Reading the interface between a nanobody and a KTSC domain

The starting design is a nanobody (VHH) that sits against a bacterial KTSC domain-containing protein, using all three of its CDR loops and a little of its framework.

Target sequence: MKPYKNISGKSGVIAYEIRERSIVVVFVGGDSYLYDYVRTGKREVEKMKELALQGWGLATYISMHVKDRYAQKIAG

Starting nanobody: QVQLQESGGGLVQAGDSLRLSCAASGRTDSIDTYGWFRQAPGKEREFVAASMSRPLYADSVKGRFTISRNNAKNTVYLQMNSLKPEDTAVYYCVAIVPPSRSSRDLDGFYYYWGQGTQVTVSS

Computed backbone of the complex, before any changes:
Amino acid sequence: MKPYKNISGKSGVIAYEIRERSIVVVFVGGDSYLYDYVRTGKREVEKMKELALQGWGLATYISMHVKDRYAQKIAG
Amino acid sequence: QVQLQESGGGLVQAGDSLRLSCAASGRTDSIDTYGWFRQAPGKEREFVAASMSRPLYADSVKGRFTISRNNAKNTVYLQMNSLKPEDTAVYYCVAIVPPSRSSRDLDGFYYYWGQGTQVTVSS
């Protein structure tokens, strides 16, 4: 897991893990979600990886474009 | 609002232990997550640990630092073992409050910060 930089200072994203065809995102409160090419989409997963590395805009992108299209909820 | 007060910092030798404390006051029932961040001179502030249902640690401190909380005292702790000179920093406690209790928001969280406590580890 890599800590999310949270450049805005108000993101609900704490950390992430980038995988070849997926990304795991950890949110405040301890819930984690797996986003993969099948359920979420390749374009969306690759954009999420980019935003995760940049440290801004990831939570907004998920809210607006990905919503609940995760492959798995990982209990915290 | 939420106010945080850190304590327990100081000057120690490499290999020593320190325990940091952070007491919260104010609207403490609204706090979802406590955390610790640190900032070394000339560097950006970096994440250290978060107290969630499963604690999360930065890779650089895993196995050496332990976060814990006592909800009855509204206090979060950071036990720091096997300290290294690279751990020298100001350590900030943070309390994270969601923007609304009734909505599943992913952004707009309120981050309340303590004033920081200095930890200096000499070689």

Residues are numbered sequentially along each chain, not by an antibody scheme. The binder's CDR3 runs along the target loop from N6 to G12, with L106 reaching target F27 and the helix bearing A59 and I62. CDR1 and CDR2 meet the target turn from V28 to G30, and framework F47 rests against target P3.

All structures and binding outcomes here are predictions from modeling, not measurements. Every mutation is in the binder, and each trial is compared with the parent sequence, the best design up to that point.

Problem 1. What happens when CDR3 carries Y111->T?

Solution. The variant is predicted to bind much worse, and the mutation is dropped. Y111 lies against target G9 and K10 and hydrogen bonds to target N6 and the S11 backbone. Threonine keeps a hydroxyl but probably lacks the reach and flat surface for this job. The model cannot place the variant reliably.

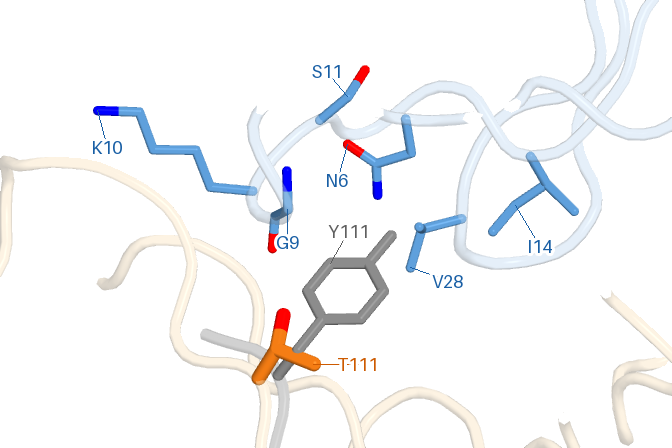
Y111->T overlaid on the parent's pose near target N6, G9, K10 and S11, with the old side chain gray, the new one orange and target residues blue. Each close-up shows one of several predicted models, with close polar atoms joined by dashes; the text goes by what most predictions agree on, which may be fewer bonds.

Problem 2. How do I96->F and L106->F, both in CDR3, fare together?

Solution. The pair is strongly disfavored by the calculation, so the parent stays. I96 touches target V28, while L106 nestles against target F27, A59 and I62. No dependable binding geometry emerges for the variant. A bulkier ring might crowd either site, but the trial cannot say which.

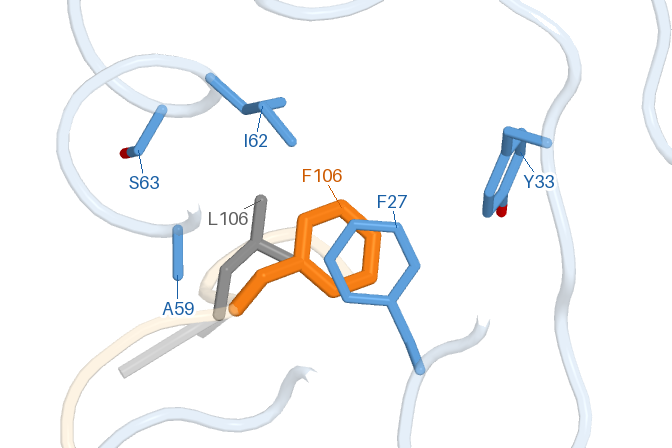
L106->F beside target F27, A59, I62 and S63.

Problem 3. What follows from combining M52->G in CDR2 with F109->Y in CDR3?

Solution. Predicted binding is greatly reduced, and neither mutation is kept. M52 covers target G29 and G30, and F109 contacts target G12 and V28. Glycine removes a nonpolar side chain, while tyrosine adds a hydroxyl that needs room and a partner. Either could matter, and the variant's placement is too uncertain to tell.

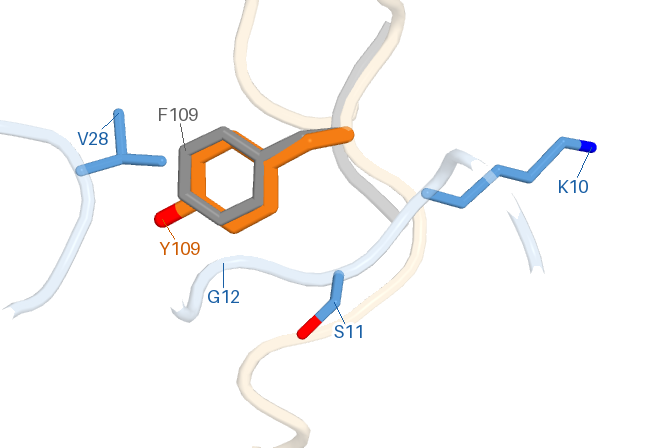
F109->Y with target K10, S11, G12 and V28.

Problem 4. What does D32->L do in CDR1?

Solution. It is predicted to strengthen binding and joins the parent sequence. The aspartate touches target V28 and hydrogen bonds to the G29 backbone. Leucine gives up that bond but lies against both residues, and binder M52 now reaches V28 too. This patch seems to suit a nonpolar side chain better than a charge that is costly to shield from water.

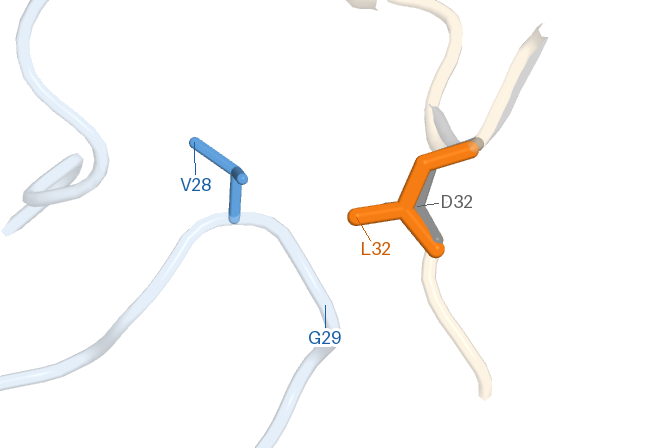
D32->L next to target V28 and G29.

Problem 5. How does the design respond to S53->K in CDR2?

Solution. Predicted binding is essentially unchanged, and serine stays. Old and new side chains alike only graze G76, the target's last residue. The added length and positive charge apparently find nothing useful to engage.

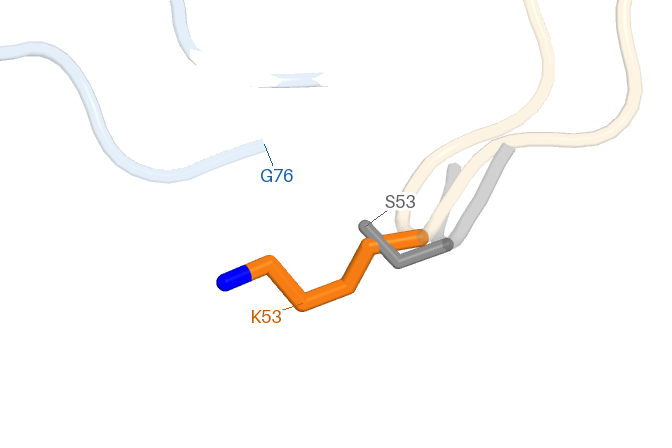
S53->K near target G76.

Problem 6. What is the effect of R54->K in CDR2?

Solution. The calculation has no real preference, so arginine remains. R54 rests against target G76, which lysine only brushes, while binder D107 picks up a hydrogen bond to the target S11 backbone. Exchanging one long, positive side chain for another seems to matter little here.

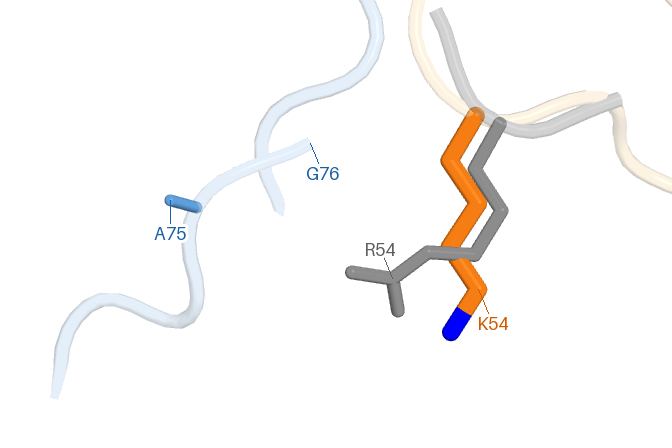
R54->K alongside target A75 and G76.

Problem 7. What comes of pairing L106->Y with G108->N in CDR3?

Solution. The pair is predicted to bind better, and both mutations are carried forward. Y106 keeps leucine's backbone bond to target G12 and its contacts with target F27, A59 and I62, then extends to S63. The backbones of binder Y106 and R104 both gain hydrogen bonds to that serine. N108 simply preserves glycine's backbone bond to target K10.

The contacts point toward tyrosine covering more of the helix, though neither mutation is tested alone. Since a ring fits at 106, suspicion in trial 2 also shifts, without proof, toward I96->F.

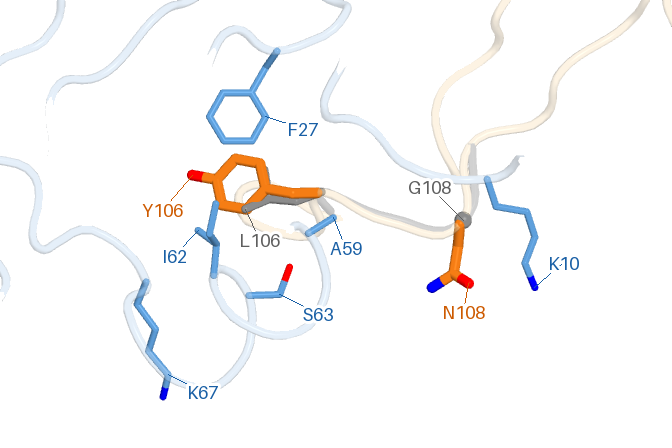
L106->Y and G108->N among target K10, F27, A59, I62 and S63.

Problem 8. How does R54->Y in CDR2 compare with the parent?

Solution. This mutation is predicted to boost binding and is adopted. Where arginine leans on target G76, tyrosine settles against target G30 and A75 and hydrogen bonds to the G30 backbone. Neighboring binder S53 gains hydrogen bonds to the target G29 backbone. Glycine leaves its backbone exposed, which plausibly suits a flat ring with a polar tip better than flexible arginine or lysine.

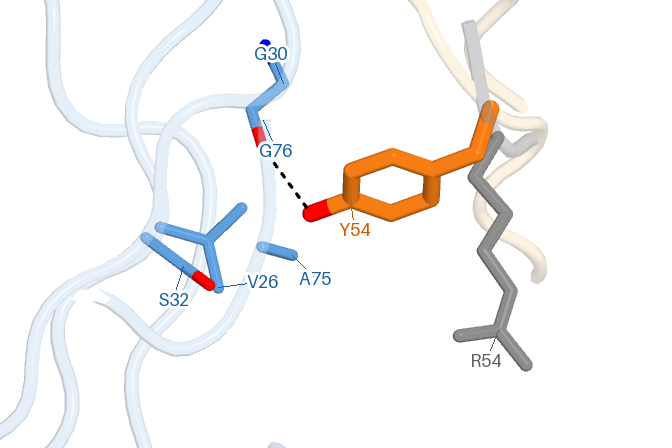
R54->Y with target G30, A75 and G76.

Problem 9. What happens with M52->T in CDR2?

Solution. It is predicted to diminish binding sharply, so methionine is retained. M52 spans target V28, G29 and G30, whereas threonine misses V28. Binder S53 loses its bonds to target G29, and binder T33 shifts its bond from G29 to the V28 backbone. A short, branched, polar side chain probably cannot fill the space that methionine occupies.

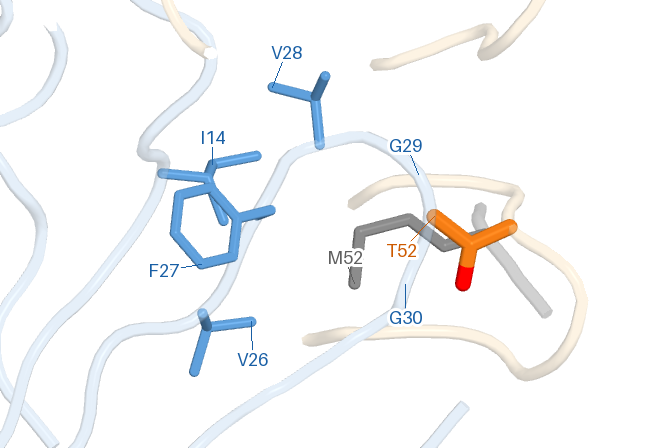
M52->T beside target V28, G29 and G30.

Problem 10. What does the calculation make of Y111->L in CDR3?

Solution. Predicted binding is severely reduced, and tyrosine stays. Leucine offers nonpolar bulk, but its side chain cannot make tyrosine's hydrogen bonds to target N6 and S11, and the model finds no trustworthy arrangement. Together with trial 1, this suggests that neither a short hydroxyl-bearing group nor a greasy one replaces a ring tipped with a hydroxyl.

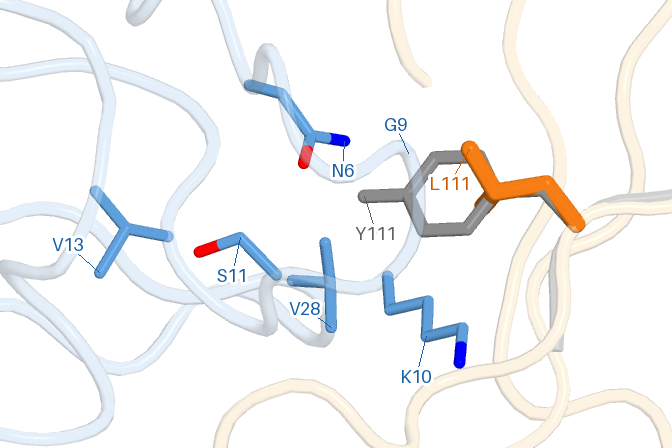
Y111->L overlaid on the parent's pose near target N6, G9, K10 and S11.

Problem 11. How does S53->P in CDR2 fare?

Solution. The variant is predicted to bind worse and is set aside. S53 now hydrogen bonds to the target G29 backbone, whereas proline only skims G29 and G30. Binder Y54 loses its hold on target G30 and A75, although binder L56 gains contact with target I14. Proline lacks both a hydroxyl and a backbone NH, and its rigidity may reshape the loop.

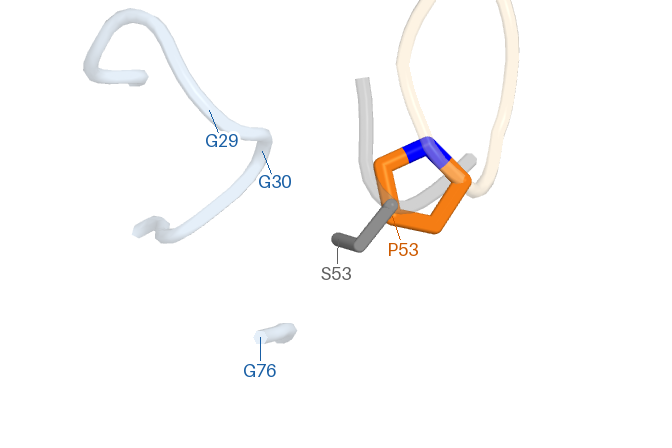
S53->P near target G29, G30 and G76.

Problem 12. What results from F109->E in CDR3?

Solution. The calculation heavily disfavors it, and the parent stands. F109 lies against target S11, G12 and V28, with its backbone bonded to that of target K10. Glutamate would probably put an unpartnered charge on this largely nonpolar spot, although the modeled complex is too uncertain to show that.

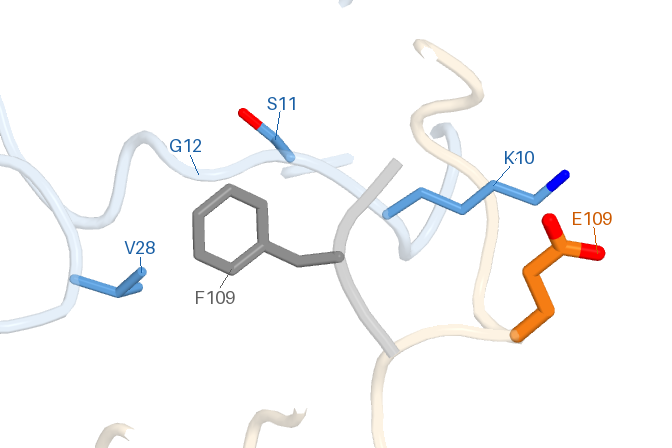
F109->E overlaid on the parent's pose by target K10, S11, G12 and V28.

Problem 13. And what about F109->L at the same position?

Solution. It is predicted to weaken binding, though less than glutamate does, and is not kept. Leucine preserves the K10 backbone bond and the G12 contact but loses target S11 and V28. Binder T33 and S53 also let go of target G29, with T33 turning to V28. Nonpolar character appears to help, but bridging the two target loops seems to take phenylalanine's larger ring.

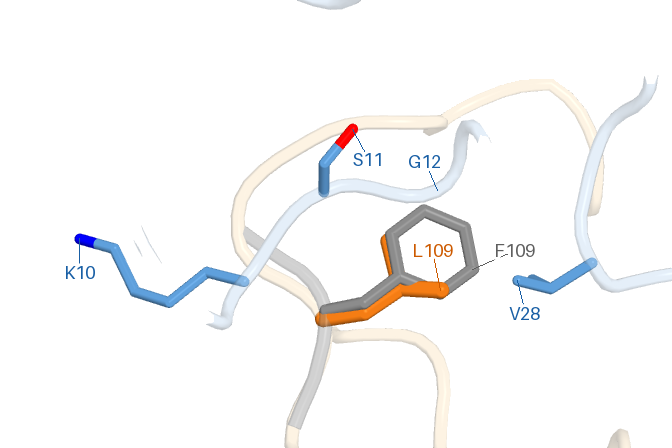
F109->L among target K10, S11, G12 and V28.

Problem 14. What does M52->G in CDR2 do on its own?

Solution. The variant is predicted to bind far worse, so M52 remains. Glycine makes no lasting contact where methionine covers target V28 to G30. Binder S53 and Y54 lose their hydrogen bonds to that turn, while binder L56 meets target I14. As with threonine, lost bulk seems to unsettle CDR2. This mutation could account for trial 3, although the parent differs, leaving F109->Y unresolved.

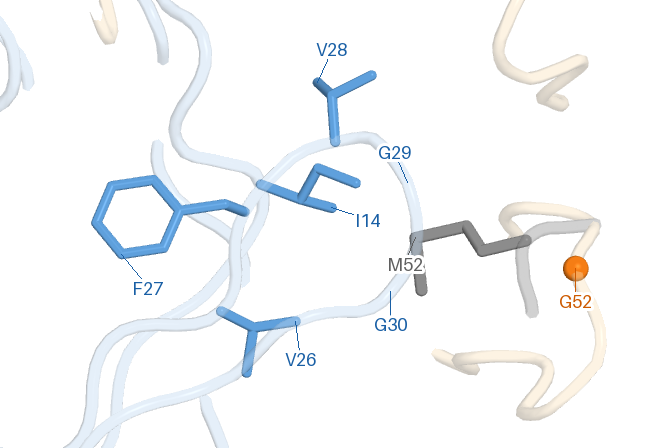
M52->G beside target I14, V28, G29 and G30.

Problem 15. What is the outcome of L56->V in CDR2?

Solution. Predicted binding drops steeply, and leucine is kept. L56 has only glancing contact with target I14 and A15. Valine has no persistent contact, and binder S53 loses its bonds to target G29. These changes do not readily explain so large an effect; leucine may help support the shape of CDR2.

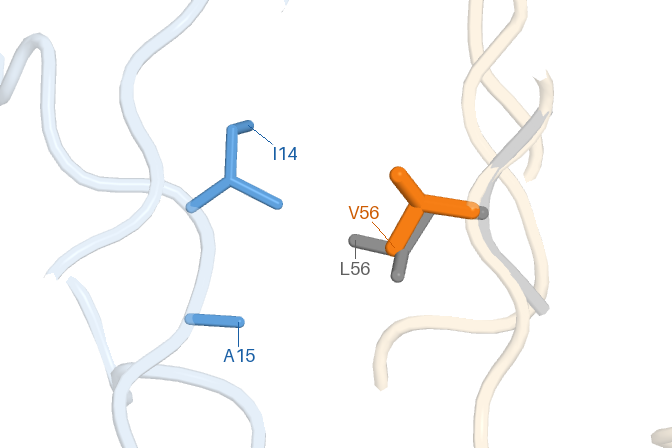
L56->V near target I14 and A15.

Problem 16. How does N108->F in CDR3 affect the design?

Solution. Predicted binding stays about level, and the parent keeps asparagine. Like glycine and asparagine, phenylalanine bonds to target K10 through its backbone, so the side chain appears to matter little. Binder S53 loses its backbone-to-backbone bond with target G29, and binder R104 its bond with target S63, at no evident net cost.

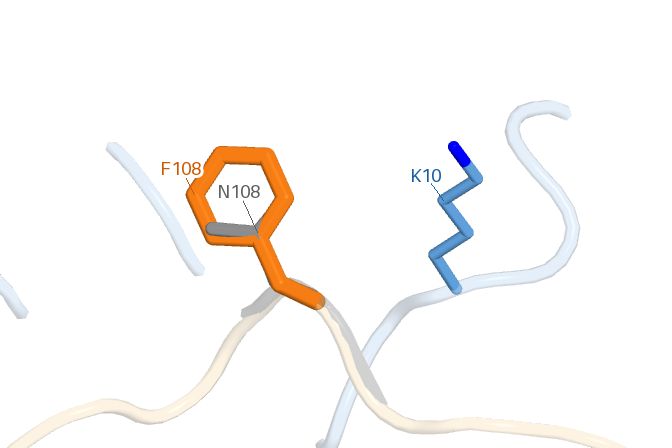
N108->F next to target K10.

Problem 17. What do Y106->E and D107->E do together in CDR3?

Solution. They are predicted to weaken binding greatly, and both are discarded. E106 retains the backbone bond to target G12 but loses tyrosine's contacts with target F27, A59, I62 and S63. Position 107 leaves target A59 and T60 to hydrogen bond with target S8 and S11. Binder S53 and R104 lose their bonds as well. Abandoning the helix and its nonpolar surface is a likely cause, but the blame cannot be divided between the mutations.

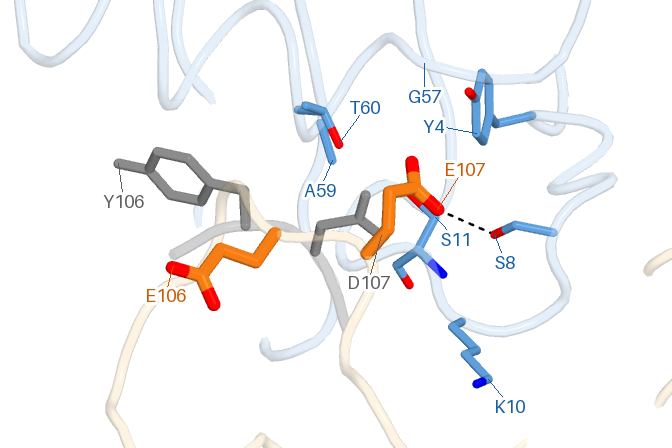
Y106->E and D107->E with target S8, S11, A59 and T60.

Problem 18. What changes with L32->M in CDR1?

Solution. The two designs are predicted to bind about equally, so leucine stays. Methionine covers the same target V28 and G29, consistent with a preference for nonpolar side chains here. Binder L56 gains target M1, binder T33 switches from target G29 to V28, and binder S53 loses its G29 bonds. Losing those bonds is therefore unlikely to be the whole explanation in earlier trials.

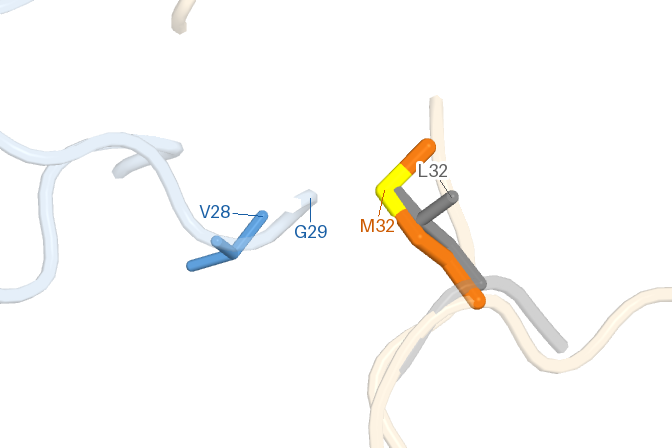
L32->M against target V28 and G29.

The best design overall comes from trial 8 and carries D32->L, R54->Y, L106->Y and G108->N. It is predicted to bind far better than the starting design, and its interface is modeled with confidence.

Final nanobody: QVQLQESGGGLVQAGDSLRLSCAASGRTDSILTYGWFRQAPGKEREFVAASMSYPLYADSVKGRFTISRNNAKNTVYLQMNSLKPEDTAVYYCVAIVPPSRSSRDYDNFYYYWGQGTQVTVSS

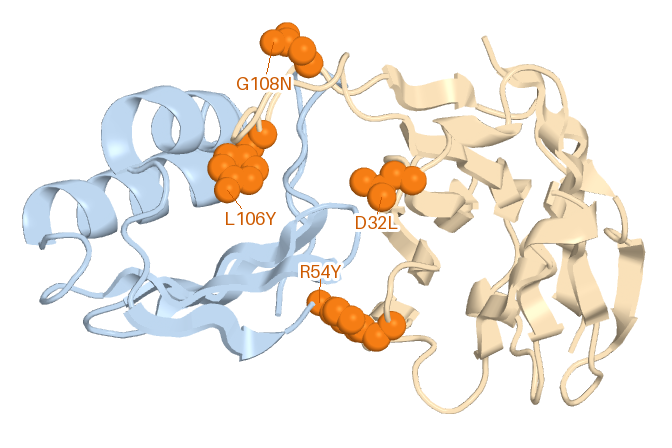
The whole final complex, with the target pale blue, the binder pale orange and the side chains that differ from the start as orange spheres.

Against this target, the predictions favor nonpolar and aromatic cover over the turn from V28 to G30: leucine or methionine at binder position 32, methionine at 52 and tyrosine at 54. Along the target loop from N6 to G12, they favor binder F109, which bridges to target V28, and Y111, which combines a ring with hydrogen bonding. At the target helix, they favor binder Y106, introduced together with N108, beside the original D107.

Binder position 108 works through its backbone and appears tolerant, while L56 is worth preserving despite its slight contact. The calculations disfavor shrinking 52, 56, 109 or 111, placing proline at 53, putting glutamate at 109 or at 106 and 107 together, and pairing phenylalanines at 96 and 106.